Researcher: The target is 8-oxo-dGTP pyrophosphatase MutT, a NUDIX-family protein from Rhodanobacteraceae.
Target sequence: MNGIDAQRLRRAVRDLADPPAGDGWNTADLADALGDGPLRQAAVLVPFVRRGDDLSVLFTRRAGHLRTHAGQVSFPGGAIDADDADAVAAALRETEEETGILPADVEPFGFLDGFDTVSGYHVFPVTGFVRGGYLLRMQEAEVDEVFEVPLDFLLAPVNLRRERIDWRGKARTIYAYEWEGRRIWGATAAMLKNLIDRLERSA
Starting nanobody, numbered sequentially along the chain: QVQLQESGGGLVQPGGSLRLSCAASGSTFADLILGWYRQPPGKQREWVATILDTGRTIYADSVKGRFAISRDNAKNTVYLQMNDLKPEDTAVYYCNAFGSGGQSWGQGTQVTVSS

Modeller: Every structure and every binding outcome discussed here is computed from predicted models; none has been measured.

Researcher: The first design makes two CDR1 and CDR3 replacements together, A30→S and F98→I. What do the old residues touch?

Modeller: A30, in CDR1, only grazes target R67. F98, in CDR3, lies against target I165, I174 and W185. The pair comes out ahead in the prediction, so it becomes the current lead. I98 now contacts target I165 and W167, while S30 has no steady partner. Elsewhere, T50 reaches W167, T54 reaches H69, and R56 hydrogen-bonds to the backbone of V118. There are losses too: D31's hydrogen bond to the H69 backbone and S100's backbone hydrogen bond to R183. A branched aliphatic side chain may suit this greasy patch better than a flat ring, but the two replacements arrive together, so neither can claim the gain.

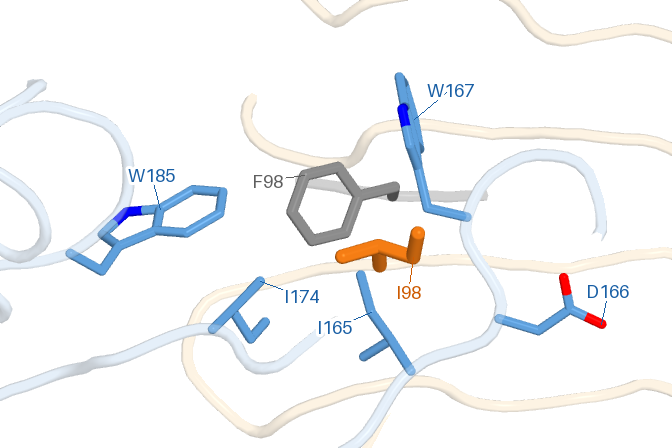
Close-up of F98→I, with the old side chain in gray, the new one in orange and target residues I165, D166, W167, I174 and W185 in blue. Dashes in these pictures mark polar contacts in a single prediction; the text counts only contacts that most of the models share.

Researcher: Next, I58→F in CDR2. The isoleucine sits lightly beside target A33 and R168. Does a larger aromatic ring help?

Modeller: It is expected to leave affinity about where it was, so the current lead stays. F58 makes fuller contact with both A33 and R168, and Y37 gains a hydrogen bond to target D166, but I98 loses its contact with W167. Gains in one place may be offset by that loss in another.

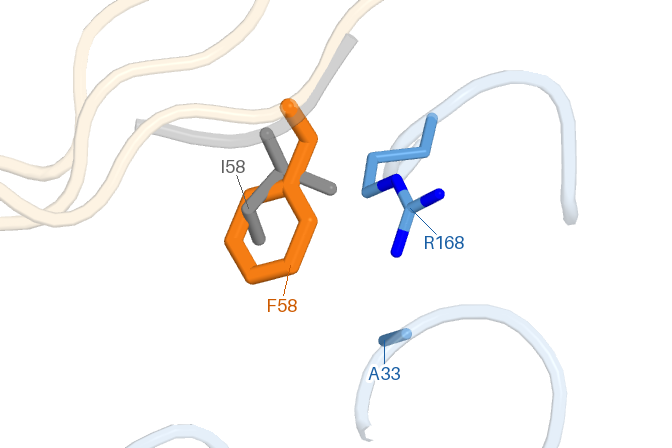
Close-up of I58→F beside target residues A33 and R168.

Researcher: What about G99→D in CDR3? The glycine has no side chain and brushes target I174 and W185.

Modeller: This one is roughly level with the current lead, which is kept. D99 forms a salt bridge with target R183, and R45 in the binder's framework forms another with target D166. Opposite charges explain the pairings, but the contacts don't show why they bring no predicted benefit.

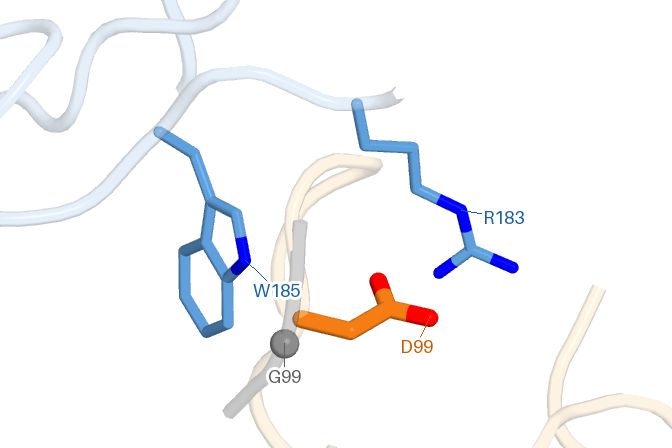
Close-up of G99→D, with target residues R183 and W185.

Researcher: And the same glycine replaced by a greasy residue, G99→L?

Modeller: That comes out behind in the prediction, and the current lead is unchanged. L99 does lie against target W185, a reasonable nonpolar match, so the contact alone doesn't account for the drop. The added bulk may carry a cost here.

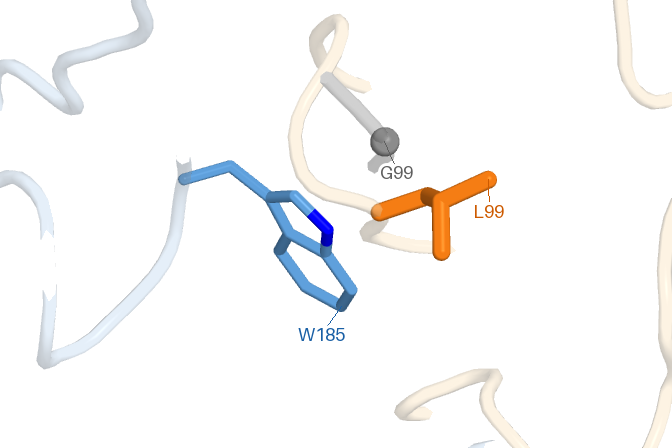
Close-up of G99→L, with target residue W185.

Researcher: Back to CDR2, with R56→P. The arginine's side chain hydrogen-bonds to the backbone of target A33 and V118.

Modeller: The prediction calls it about even, and the design isn't carried forward. P56 cannot replace those hydrogen bonds; it rests against target S119 instead. Around it, I33 reaches W185, I58 reaches V118, and R45 forms a salt bridge with D166. These new contacts may make up for what the arginine gave.

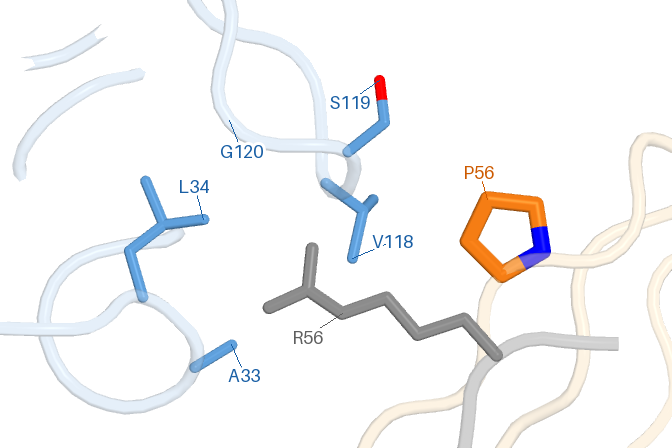
Close-up of R56→P, with target residues A33, L34, V118, S119 and G120.

Researcher: Another proline in the same loop: D53→P. The aspartate hydrogen-bonds to the side chain of target H69.

Modeller: It is expected to enhance affinity, and it becomes the current lead. P53 sits against target V118, where a nonpolar side chain is a natural partner. I33 also reaches V118, and D31 now hydrogen-bonds to the H69 backbone and lies against that histidine. In exchange, T50 leaves W167, T54 leaves H69, and R56 drops its hydrogen bond to the V118 backbone. Trading a charged residue for a nonpolar one beside valine is a plausible reason for the gain.

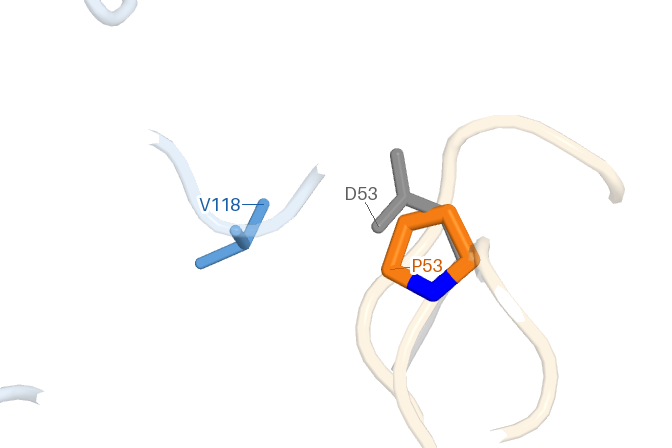
Close-up of D53→P near target residue V118, with the old binder laid onto the new pose.

Researcher: Now a very small change in CDR3, G102→A. The glycine only skims target E163 and I174.

Modeller: This comes out ahead too, and it is the new current lead. A102 skims the same two residues. Y37 loses its hydrogen bond to the D166 side chain, and S100 no longer lies against W185, so the contacts don't explain the improvement. Alanine is less flexible than glycine, which might steady the loop, though nothing in the contacts confirms it.

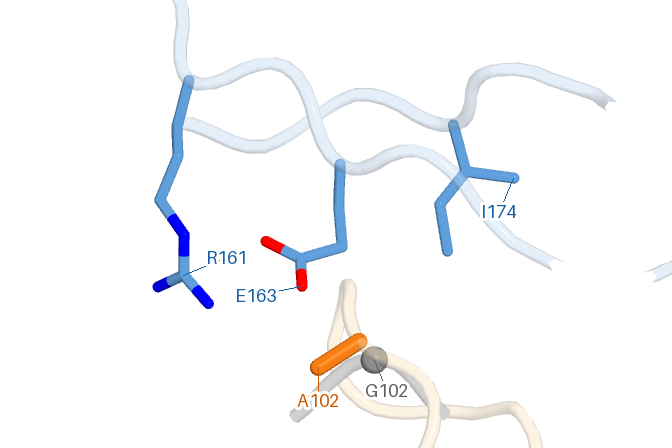
Close-up of G102→A, with target residues R161, E163 and I174.

Researcher: Let's test CDR1 with D31→S. In the current lead, what does D31 do?

Modeller: It hydrogen-bonds to both the backbone and the side chain of target H69 and lies against that residue. Replacing it is expected to reduce affinity by a wide margin, so the current lead stands. S31 merely grazes target A70. P53 also loses V118, and R56 loses its packing on A33, while G101 gains a backbone hydrogen bond to R183. Serine is polar but shorter and uncharged, which may be why it cannot stand in for aspartate.

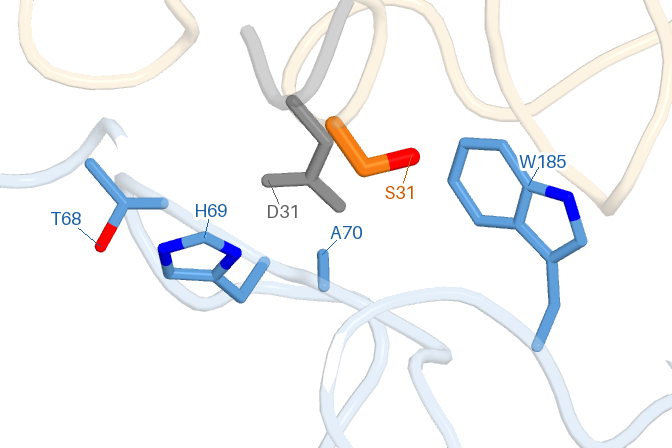
Close-up of D31→S, with target residues T68, H69, A70 and W185.

Researcher: I58→F was tried before on an earlier lead. What if it is made on this one, where I58 rests against target A33?

Modeller: The answer is different this time: it falls far behind in the prediction and is dropped. Yet F58 touches target D32, A33 and R168, Y37 regains its hydrogen bond to D166, and L52 reaches W167. The listed contacts grow, so they can't explain the loss. The ring may be too large for the interface as it now stands, but that is a guess.

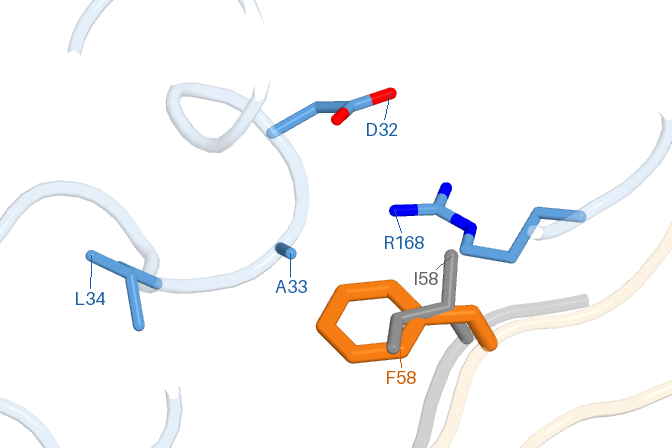
Close-up of I58→F, with target residues D32, A33, L34 and R168.

Researcher: Return to position 31, with D31→L. That gives up the hydrogen bonds to H69 but keeps a similar size.

Modeller: Predicted affinity drops sharply, and the current lead remains. The binder's pose shifts, and L31 lands against target R62. P53 loses V118, T54 loses S119, and R56 loses its hydrogen bond to the A33 backbone; I98 reaches W167 and G101 gains a backbone hydrogen bond to R183. Leucine has neither charge nor hydrogen-bonding groups in its side chain, so it can't replace what aspartate offers H69.

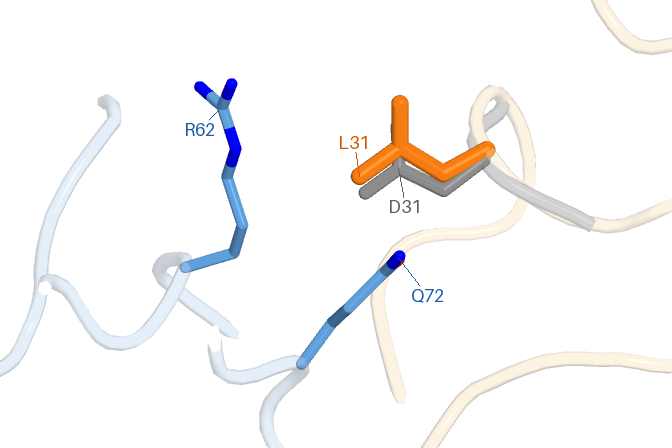
Close-up of D31→L, with target residues R62 and Q72 and the old binder laid onto the new pose.

Researcher: Then a double replacement, I58→D with G101→S. I58 touches A33, and G101 sits loosely near target E163, I174, Y175, A176 and W185.

Modeller: Together they come out behind in the prediction, so neither is kept. D58 forms a salt bridge with target R168, and S101 just brushes R183. R56 gains a hydrogen bond to the L34 backbone but loses its packing on A33, while I98 reaches W167 and S100 reaches W185. Losing nonpolar contact at A33 may outweigh the salt bridge, but the pair can't be separated.

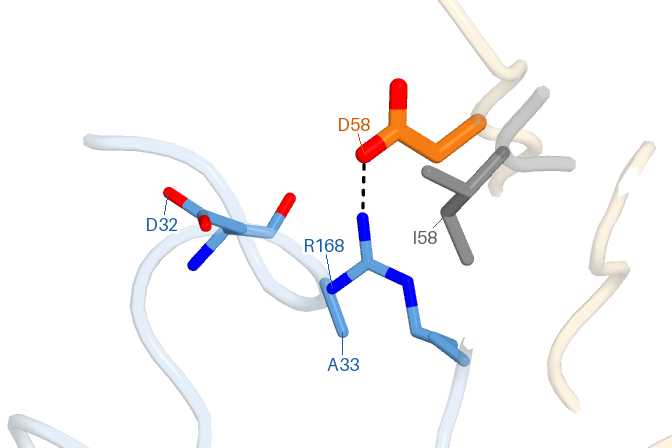
Close-up of I58→D, with target residues D32, A33 and R168.

Researcher: What does R56→F do? In this lead the arginine hydrogen-bonds to the A33 backbone and covers A33 and L34.

Modeller: It is expected to reduce affinity, and the current lead holds. F56 still covers A33 and L34 and adds target G35, and I58 touches R168. What phenylalanine cannot supply is the hydrogen bond to the A33 backbone, a likely part of the cost.

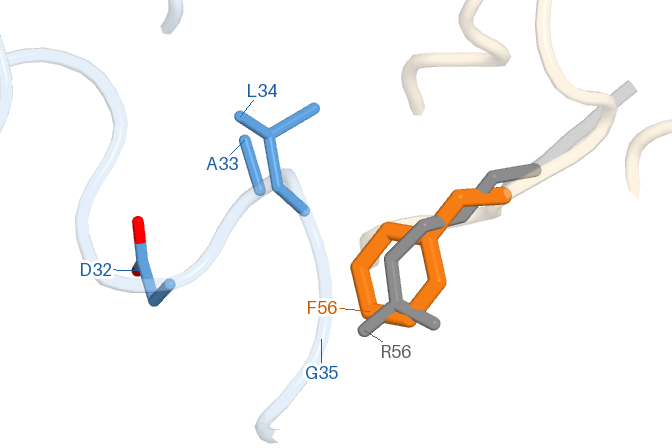
Close-up of R56→F, with target residues D32, A33, L34 and G35.

Researcher: Position 31 again: D31→T, another small polar residue facing H69.

Modeller: It is far behind the current lead, which stays. The model gives no reliable placement for this design, so there are no new contacts to read. Threonine can hydrogen-bond but lacks aspartate's negative charge, which may matter beside a histidine.

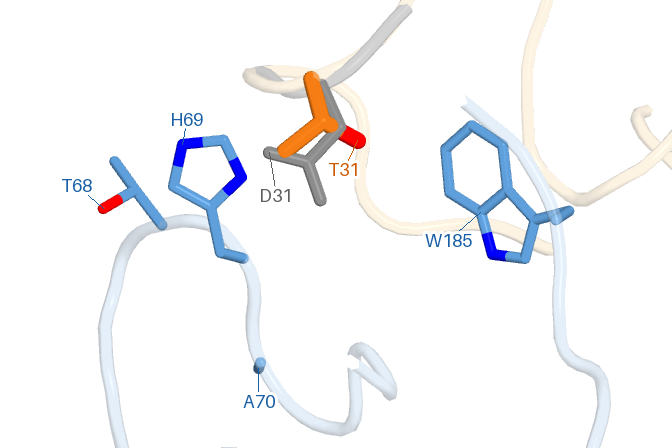
Close-up of D31→T, with target residues T68, H69, A70 and W185 and the variant laid onto the earlier design's pose.

Researcher: And D31→G together with G99→F? The first strips the side chain that holds H69; the second adds a ring where glycine brushes W185.

Modeller: The pair is expected to reduce affinity severely, and the current lead is retained. Again the binding pose can't be trusted, so contacts offer no detail. Losing every D31 side-chain interaction is a likely contributor, but the share due to F99 is unknown.

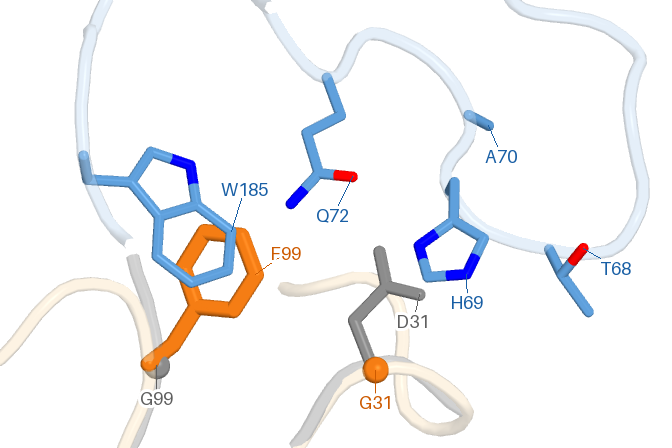
Close-up of D31→G and G99→F, with target residues T68, H69, A70, Q72 and W185 and the variant laid onto the earlier design's pose.

Researcher: Consider I98→F, which restores the starting residue in the current lead. I98 now lies against target I165.

Modeller: It drops far behind in the prediction, and the model can't settle on a pose. The current lead keeps I98. Here the replacement stands alone, so the preference for isoleucine is clear in this background. The larger, flat ring may no longer fit, though without a dependable pose that remains an inference.

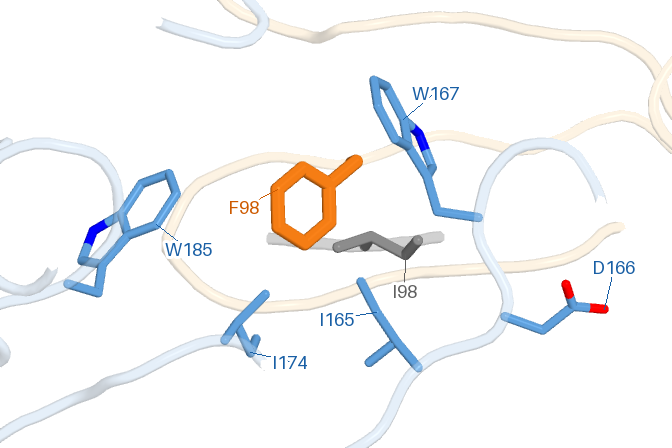
Close-up of I98→F, with target residues I165, D166, W167, I174 and W185.

Researcher: Which design is the overall best?

Modeller: It is the one carrying A30→S, F98→I, D53→P and G102→A, predicted to bind far better than the start.
Final sequence: QVQLQESGGGLVQPGGSLRLSCAASGSTFSDLILGWYRQPPGKQREWVATILPTGRTIYADSVKGRFAISRDNAKNTVYLQMNDLKPEDTAVYYCNAIGSGAQSWGQGTQVTVSS

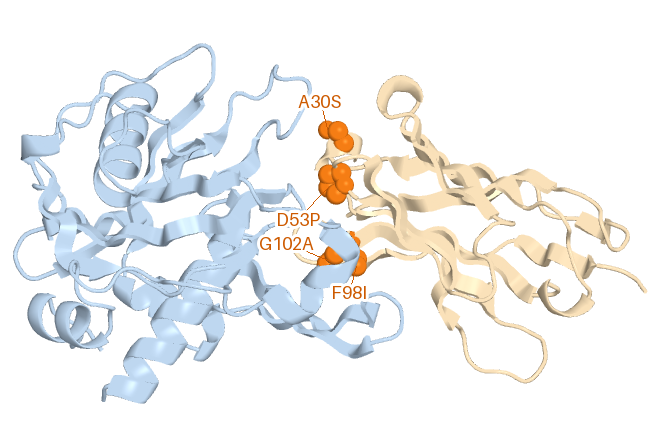
The whole final complex, with the target in pale blue, the binder in pale orange and the side chains that differ from the start as orange spheres.

Researcher: So what does this target want from a binder?

Modeller: The predictions favor an aspartate at position 31, facing target H69. Serine, threonine and leucine all fare much worse there, as does glycine when paired with G99→F. At 98 they favor isoleucine against I165, and in the final background phenylalanine should be avoided. At 53, a compact nonpolar proline suits V118 better than aspartate.

Position 56 is less strict. Arginine binds the A33 backbone and covers A33 and L34; proline matches it in an earlier lead, but phenylalanine is worse in the later one. At 58, keep isoleucine beside A33: phenylalanine goes from neutral to strongly unfavorable as the lead changes, and aspartate does poorly alongside G101→S. At 99, keep glycine or perhaps aspartate, and avoid leucine. Alanine at 102 is favored for reasons the contacts leave open, and the value of S30 by itself is unknown.

Y37, Q103 and W105 gather around target D166, W47 covers R168, and I33 meets V118 and W167. None of these was varied, so keeping them is the cautious choice, not a tested rule. The wider lesson is that extra contacts don't guarantee a better prediction, and a replacement should be judged again whenever its surroundings change.